# Mutations in an antibody Fv modelled against an archaeal DUF424 protein

A proline in a loop of the target, a DUF424 family protein from Archaea, lay against three light-chain side chains of the starting antibody Fv. Beside it, the third heavy-chain loop reached across a set of strands rich in aromatic residues. All structures described here were computer models, and effects on binding were predicted by scoring their interfaces rather than measured.

Target sequence: MQKEKFIAWLKQFSHPVGHTIAACDLPLLGRTLTLNSNGKEISVNAGFYGGKKVTKDELIFHLKRGDFLNLIGQEVVTTAEEIGAAHKESKVFLSSENDEEVPHVQVYKMKI

Starting Fv: VH: EVQLVESGGGLVKPGGSLKLSCAASGFTFSKYIMSWVRQTPEKRLEWVATITNDDSNKYYPDSVKGRFTISRDNAKNSLYLQMSSLRSEDTAMYYCARAEMTFGGMFLFDYWGQGTSVTVSS VL: EIVLTQSPALMAASPGEKVTITCSVSLSISTNGLFWYQQKSETSPKPWIYGTSNLVSGVPVRFSGSGSGTSYSLTISSMEAEDAATYYCQQFQSSPITFGGGTKLEIK

Computed backbone of the complex, before any changes:
């Protein structure tokens, strides 16, 4: 038996209009990033993203179930794009203190 | 600039009907959940209705359910509130509000119009 | 339905005073579901604090929010004249969406 690798922090929220999935890459929790378009600081808040650690398969399970997605990081955003939960043109970019580029996407899923 | 401009308010007798409109500009309207929120003469804020970005779901408190209908026309960047069977307690300033997903996982009413006044008086 | 009870309904503060406004919630809610709005006379409400403690862009740093469960507060560390307004708490956790009754804050 091989232990699955955790790739993300994930938290789920239920509210009057559906379910939100918030997820971020493991190293990003608690960091402050800067939105490239306007320089505003964005905190990767543990209260929003810091629920539990998940494997890629667990992440995919939740991404498919969520009505709204709020994702930060290359791992979580790429996974959402791979499974068709997010479109590449929907993402924006943040910068770390080391000028690393960090993707961010908010998805409002359409219901049939 | 995000702008929300309400119209269609006025004086109406109990039992009457009125249709409010909200013209949106400065953002991609079809990507946002939209709401109506009213403020009574006593300055109480009351949620009235919410419609999802694709208009598939509509939500109302019991106080207006069955009497009010929220709708949207994404091609016209317009939100509507059809009110019927109006009562004196429906007297309020009616605001159009945009709902933005926060990093808290829930929705903030981040932009509000100036409102349109509805008075229900016998 | 979740009832939000604000206290006090009306208060005044001198410049430089610390101000605390409370919001009591009838059922425990997530901190992410509690919001604050500022409304000045003859204008529409403005978003002020989201998720209990996060300041909306442009809100002065003298404002803060805190709380959990059934008890939440908005604090102004040092009152300024421009802070005179009515403040509303709001929950977005359960239908129906509800607001507190408001706290009118005046400058002395």
């Amino acid at each position: 038996m091989q232990k699955e690798k955790f790739i993300a922090w994930l938290k789920q929220f239920s509210h009057p209009v559906g379910h939100t999935i918030a997820a971020c890459d493991l190293p990003l929790l608690g960091r402050t990033l800067t939105l490239n378009s306007n320089g505003k600081e964005i905190s990767v808040n543990a209260g929003f993203y810091g629920g539990k650690k998940v494997t890629k398969d667990e992440l995919i399970f939740h991404l498919k179930r969520g009505d709204f997605l709020n994702l930060i990081g290359q791992e979580v955003v790429t996974t959402a794009e791979e499974i068709g939960a997010a479109h590449k043109e929907s993402k924006v970019f943040l910068s770390s203190e080391n000028d690393e580029e960090v993707p961010h996407v908010q998805v409002y899923k359409m219901k049939i | 600039e995000v702008q929300l401009v309400e119209s269609g308010g006025g004086l109406v007798k109990p039992g009457g009907s009125l249709k409010l409109s909200c013209a949106a500009s400065g953002f991609t309207f079809s990507k946002y959940i939209m709401s109506w929120v009213r403020q009574t003469p006593e300055k109480r804020l009351e949620w009235v209705a919410t419609i999802t970005n694709d208009d598939s779901n509509k939500y109302y408190p019991d106080s207006v359910k069955g009497r009010f209908t929220i709708s949207r026309d994404n091609a016209k960047n317009s939100l509507y509130l059809q009110m019927s069977s109006l009562r004196s307690e429906d007297t309020a300033m009616y605001y159009c509000a945009r709902a933005e997903m926060t990093f808290g996982g829930m929705f903030l009413f981040d932009y509000w119009g100036q409102g349109t006044s509805v008075t229900v008086s016998s | 339905e979740i009832v939000l009870t604000q206290s006090p309904a009306l208060m005044a503060a001198s410049p430089g005073e610390k101000v605390t406004i409370t919001c009591s919630v009838s059922l425990s809610i997530s901190t992410n579901g509690l919001f604050w709005y500022q409304q000045k006379s003859e204008t529409s409400p403005k978003p002020w604090i989201y998720g209990t403690s996060n300041l909306v862009s442009g809100v002065p740093v003298r404002f803060s929010g805190s709380g959990s469960g059934t008890s939440y507060s908005l604090t102004i560390s040092s009152m300024e004249a421009e802070d005179a307004a009515t403040y509303y708490c709001q929950q977005f956790q359960s239908s129906p969406i509800t607001f507190g009754g408001g706290t009118k804050l005046e400058i002395k």

Numbering ran sequentially along each chain. Antibody residues are marked VH or VL, and unmarked residues belong to the target. Each variant was compared with the parent sequence, meaning the best design up to that point.

## VH p.Gly105Ser

VH Gly105, in CDR-H3, made a backbone hydrogen bond to Thr20 of the target. With serine in its place, the variant scored above the starting design and became the parent sequence.

The serine only grazed Phe48, and the bond to Thr20 was gone. However, the backbone of VH Thr102 gained a hydrogen bond to Asn70, and VL Asn32 came to rest on Phe48. Serine restricts the backbone more than glycine does, so the benefit may have come from a repositioned loop.

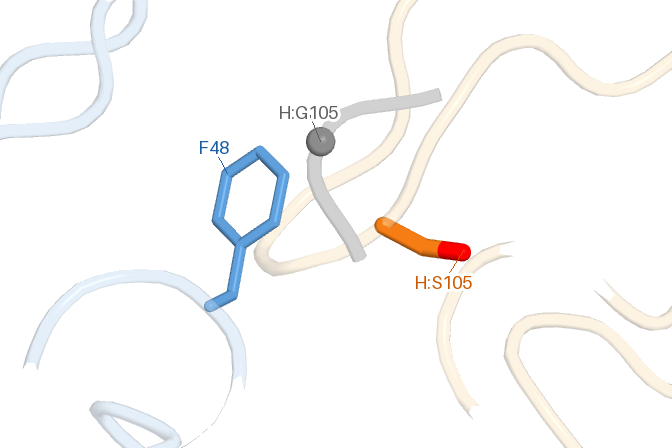
VH p.Gly105Ser near target Phe48, with the earlier binder laid onto the new pose and the old residue in gray, the new one in orange and the target in blue. The close-ups each come from a single predicted structure, whose polar contacts are dashed; the text goes by what most predictions agree on, which may be fewer bonds.

## VH p.Tyr59Ser and p.Phe103Tyr

In CDR-H2, VH Tyr59 lay against Val17 and hydrogen-bonded to its backbone. In CDR-H3, VH Phe103 contacted Ile42 and His104. Together, the two mutations were predicted to weaken binding greatly, and neither was retained.

VH Ser59 touched Pro16 but made neither interaction with Val17, which was now met by VH Thr52. VH Tyr103 kept both contacts and added a hydrogen bond to His104. Losing the tyrosine's hold on Val17 was a plausible cause, although a cost of placing a hydroxyl near nonpolar Ile42 could not be excluded.

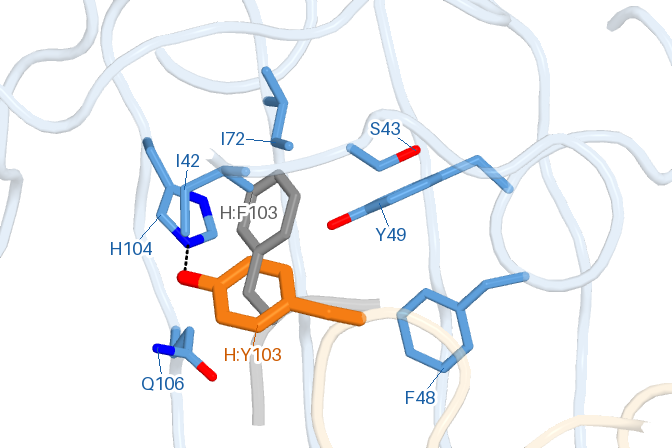
VH p.Phe103Tyr among target residues including Ile42, Phe48, Tyr49 and His104.

## VH p.Thr50Gln

VH Thr50, in CDR-H2, packed against Val17. Substituting glutamine produced a large predicted loss, and the parent sequence was kept.

The variant could not be placed reliably on the target. A short, branched threonine fits well beside a valine, whereas the longer, more polar glutamine may have crowded it or left an amide without a partner.

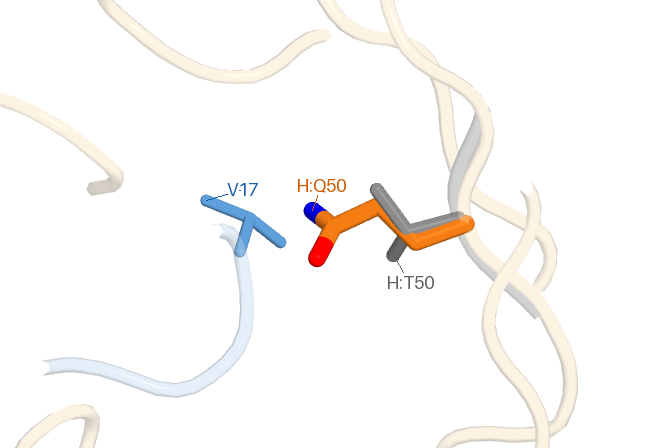
VH p.Thr50Gln beside target Val17, with the variant laid onto the earlier design's pose.

## VL p.Ile97Asn

VL Ile97, in CDR-L3, was one of the side chains resting on Pro16. The asparagine variant scored far below the parent sequence and was discarded.

Modelling yielded no dependable binding pose. A proline ring offers a nonpolar surface and no hydrogen-bond donor, so an amide was probably a poor replacement for the fitted hydrocarbon of isoleucine.

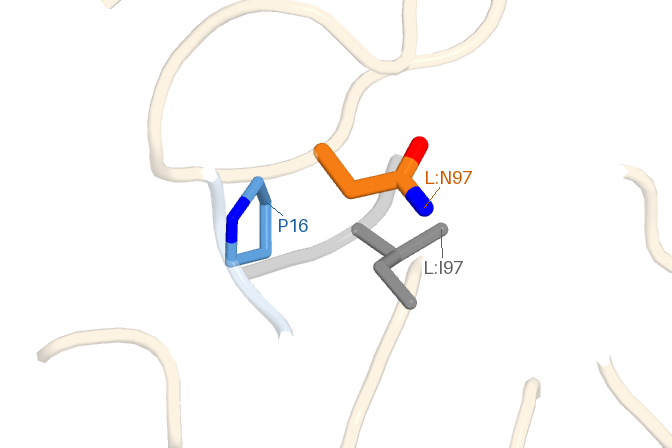
VL p.Ile97Asn next to target Pro16.

## VH p.Tyr59Arg and p.Gly104Val

This variant altered VH Tyr59, with its packing and hydrogen bond at Val17, and VH Gly104, a CDR-H3 residue lightly touching Asn45, Phe48, Tyr49 and Asn70. The predicted effect was strongly negative, so the parent sequence stood.

The position of the Fv on the target became uncertain. Arginine may have failed to reproduce the fit of the tyrosine ring, or valine may have lacked room in a spot enclosed by four target residues. The pair did not distinguish these explanations.

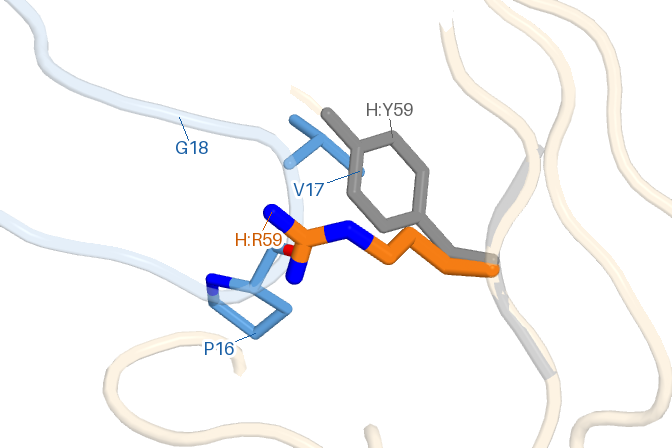
VH p.Tyr59Arg near target Pro16, Val17 and Gly18, with the variant laid onto the earlier design's pose.

## VL p.Ser94Tyr

VL Ser94, in CDR-L3, made only glancing contact with Pro16. Tyrosine left predicted binding essentially unchanged and was not carried forward.

Despite its size, the new ring also just brushed Pro16. Elsewhere, VH Ser56 gained contact with Lys111, while VL Phe92 lost contact with His15. The position appeared to lie at the rim of the interface, where extra bulk found little to engage.

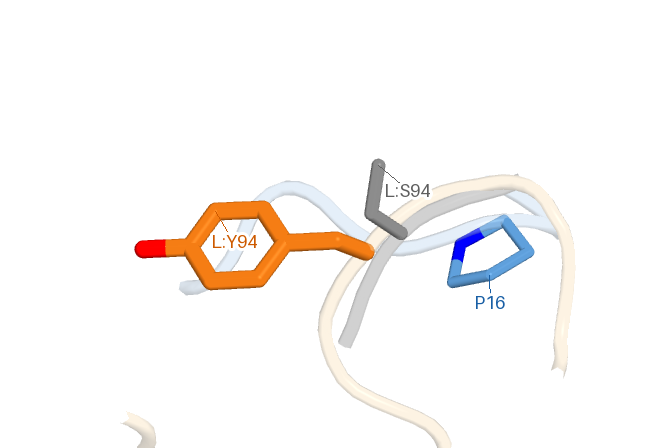
VL p.Ser94Tyr near target Pro16.

## VL p.Ile97Leu

Here VL Ile97, which lay on Pro16, was exchanged for its isomer leucine. The mutation was predicted to weaken binding severely and was rejected.

As with asparagine, no convincing pose emerged. Leucine preserved size and hydrophobicity, which suggested that shape also mattered. Isoleucine branches closer to the backbone, and that geometry may have suited the proline or supported the surrounding loop.

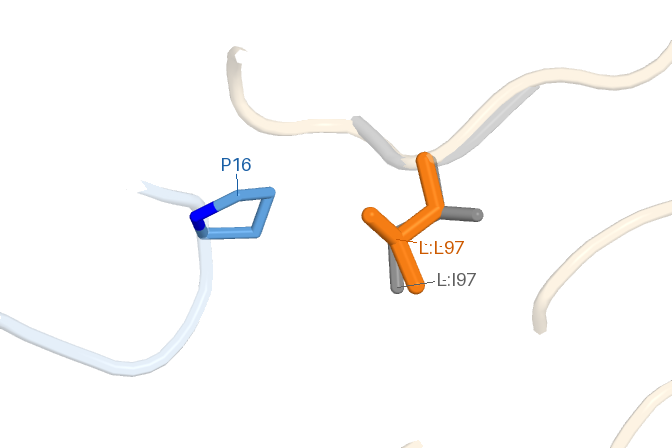
VL p.Ile97Leu beside target Pro16, with the variant laid onto the earlier design's pose.

## VH p.Ser56Arg and p.Phe107Asn

VH Ser56, in CDR-H2, skimmed Lys111, whereas VH Phe107, in CDR-H3, contacted His15, Val17, Phe68 and Tyr108. The double mutation brought a large predicted loss and was set aside.

The complex could not be modelled with confidence. Asparagine was unlikely to fill the space occupied by a phenyl ring among these aromatic and nonpolar neighbours. The arginine also introduced a positive charge near Lys111, so either mutation could have contributed.

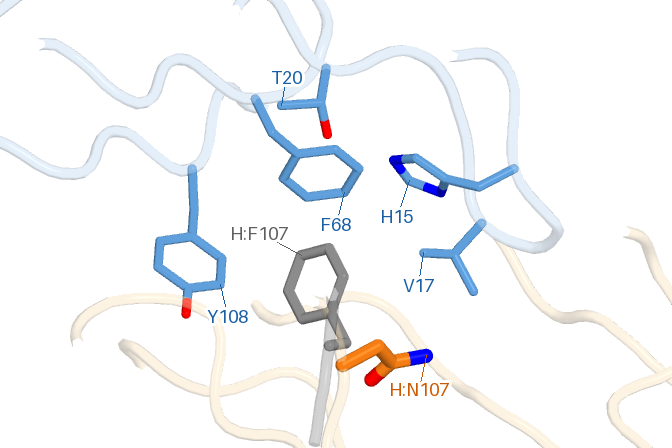
VH p.Phe107Asn among target His15, Val17, Thr20, Phe68 and Tyr108, with the variant laid onto the earlier design's pose.

## VL p.Gly33Ser

VL Gly33, in CDR-L1, had no persistent contact with the target. Serine was predicted to strengthen binding, and this variant became the parent sequence.

The serine made no lasting contact either. Instead, VH Met106 gained packing against His15 and Phe48, and the backbone of VL Leu55 formed a hydrogen bond to Lys40. The effect was presumably indirect, perhaps through stiffening of CDR-L1 or an adjustment of the adjacent loops.

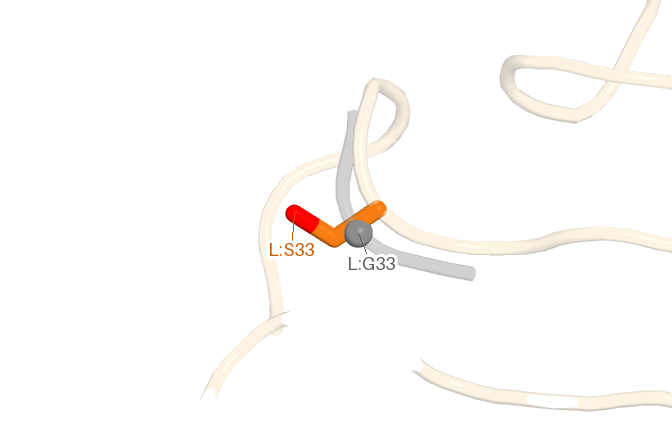
VL p.Gly33Ser, with no target residue close enough to be drawn.

## VH p.Tyr32Asn and p.Asn57Arg

VH Tyr32, in CDR-H1, lightly touched Tyr108, and VH Asn57, in CDR-H2, had no regular partner on the target. The variant scored above the parent sequence, and both mutations were carried forward.

VH Arg57 lay against Asp67, formed a salt bridge with it and hydrogen-bonded to the backbone of Val17. VH Asn32 remained marginal to Tyr108, which gained a hydrogen bond from VH Glu100. A long, positive side chain reaching an acidic residue offered a ready explanation, but the arginine was never tested alone.

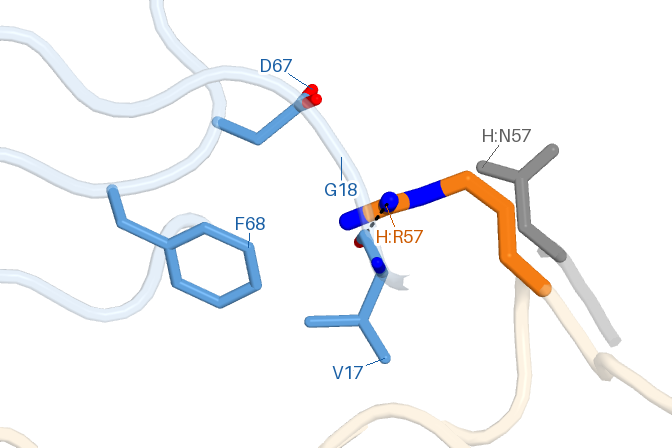
VH p.Asn57Arg with target Val17, Gly18, Asp67 and Phe68.

## VH p.Gly104Leu

In the parent sequence, VH Gly104 now made a backbone hydrogen bond to Asn45. For leucine, the predicted effect was sharply negative, and glycine was retained.

No reliable pose was found, as in the earlier variant carrying valine here. This part of CDR-H3 probably either approached the target too closely for a bulky side chain or needed a backbone conformation that glycine adopts most easily.

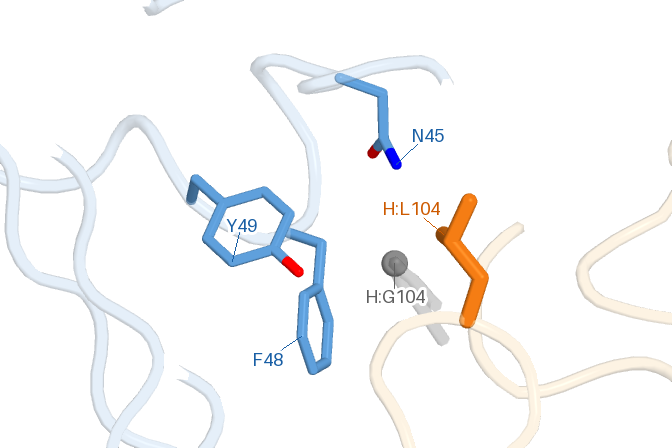
VH p.Gly104Leu near target Asn45, Phe48 and Tyr49, with the variant laid onto the earlier design's pose.

## VH p.Ser105Tyr

VH Ser105, introduced earlier, sat at the edge of Phe48. Enlarging it to tyrosine gave a variant that scored far below the parent sequence, so serine stayed.

The tyrosine still only grazed Phe48, and the backbone of VH Met101 gained a hydrogen bond to Gln106. These contacts did not explain the loss. The ring may have strained a loop that accommodated a small side chain well.

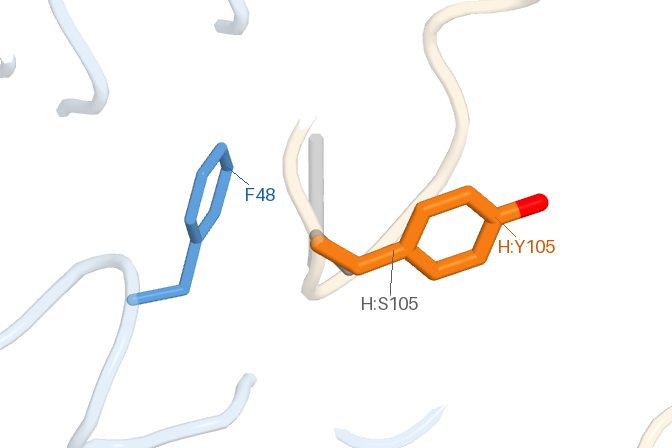
VH p.Ser105Tyr beside target Phe48.

## VH p.Ala99Leu and p.Thr102Met

Both positions lay in CDR-H3, where VH Ala99 brushed Tyr108 and VH Thr102 made a backbone hydrogen bond to Asn70. The pair yielded a predicted gain and was adopted into the parent sequence.

VH Leu99 lightly touched Val17 as well as Tyr108. VH Met102 kept the bond to Asn70, which required no particular side chain, and the backbone of VH Met101 gained a bond to Gln106. The larger nonpolar residues may have helped seat the loop, though their contributions could not be separated. The Gln106 bond had also appeared with VH p.Ser105Tyr, so it did not guarantee an improvement.

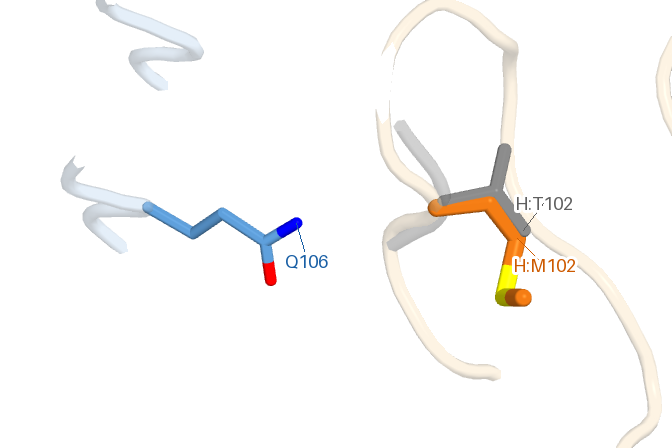
VH p.Thr102Met near target Gln106.

## VL p.Asn32Ala

VL Asn32, in CDR-L1, hydrogen-bonded to the backbone of Gly47 and rested on Phe48. With alanine, the predicted effect was neutral, and the parent sequence was left unaltered.

Alanine gave up the hydrogen bond but packed against both Phe13 and Phe48. The added nonpolar contact may have offset the missing polar one.

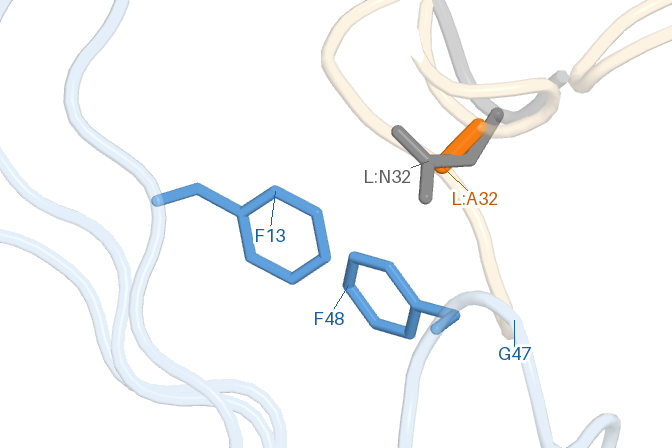
VL p.Asn32Ala with target Phe13, Gly47 and Phe48.

## The final design and what the predictions favored

The best design combined VH p.Tyr32Asn, p.Asn57Arg, p.Ala99Leu, p.Thr102Met and p.Gly105Ser with VL p.Gly33Ser. It scored far above the starting Fv, and its interface was modelled with confidence.

Final Fv: VH: EVQLVESGGGLVKPGGSLKLSCAASGFTFSKNIMSWVRQTPEKRLEWVATITNDDSRKYYPDSVKGRFTISRDNAKNSLYLQMSSLRSEDTAMYYCARLEMMFGSMFLFDYWGQGTSVTVSS VL: EIVLTQSPALMAASPGEKVTITCSVSLSISTNSLFWYQQKSETSPKPWIYGTSNLVSGVPVRFSGSGSGTSYSLTISSMEAEDAATYYCQQFQSSPITFGGGTKLEIK

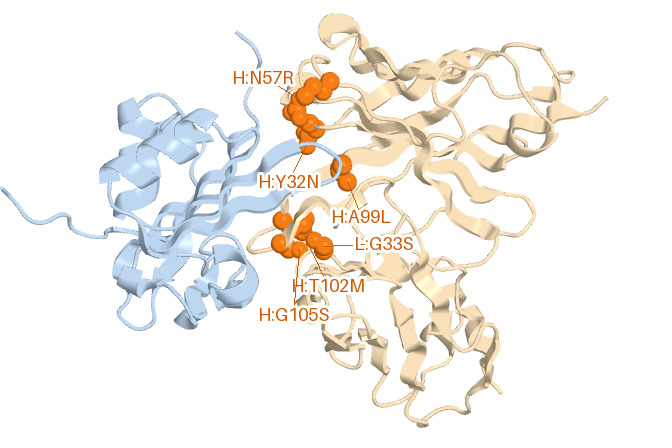
The whole final complex, with the target in pale blue, the Fv in pale orange and the side chains that differ from the start as orange spheres.

Around the target's Pro16 and Val17, the predictions favored a close fit from VL Ile97, VH Thr50 and VH Tyr59, accompanied by VL Phe92. Replacements for the first two were costly even when conservative, as with leucine for isoleucine. The evidence for VH Tyr59 came only from paired mutations. At the neighbouring Asp67, the preferred design placed a positive side chain, VH Arg57.

Across the strands, the favored interface relied on large nonpolar CDR-H3 side chains. VH Phe107 met His15, Val17, Phe68 and Tyr108, while VH Phe103 met Ile42, Ile72, Leu94 and His104. VH Met101 covered Phe68 and Tyr108, and VH Met106 covered Phe13, His15 and Phe48. The loop's backbone added hydrogen bonds to Asn45, Tyr49, Asn70, Gln106 and Tyr108.

Between these large residues, the predictions favored glycine at VH 104 and serine at VH 105, with another serine away from the target at VL 33. VL 32 and VL 94 tolerated the substitutions tried. The changes to avoid were added bulk at VH 104 or VH 105, reshaped side chains at VL 97 or VH 50 and, less certainly, removal of the aromatic rings at VH 59 and VH 107.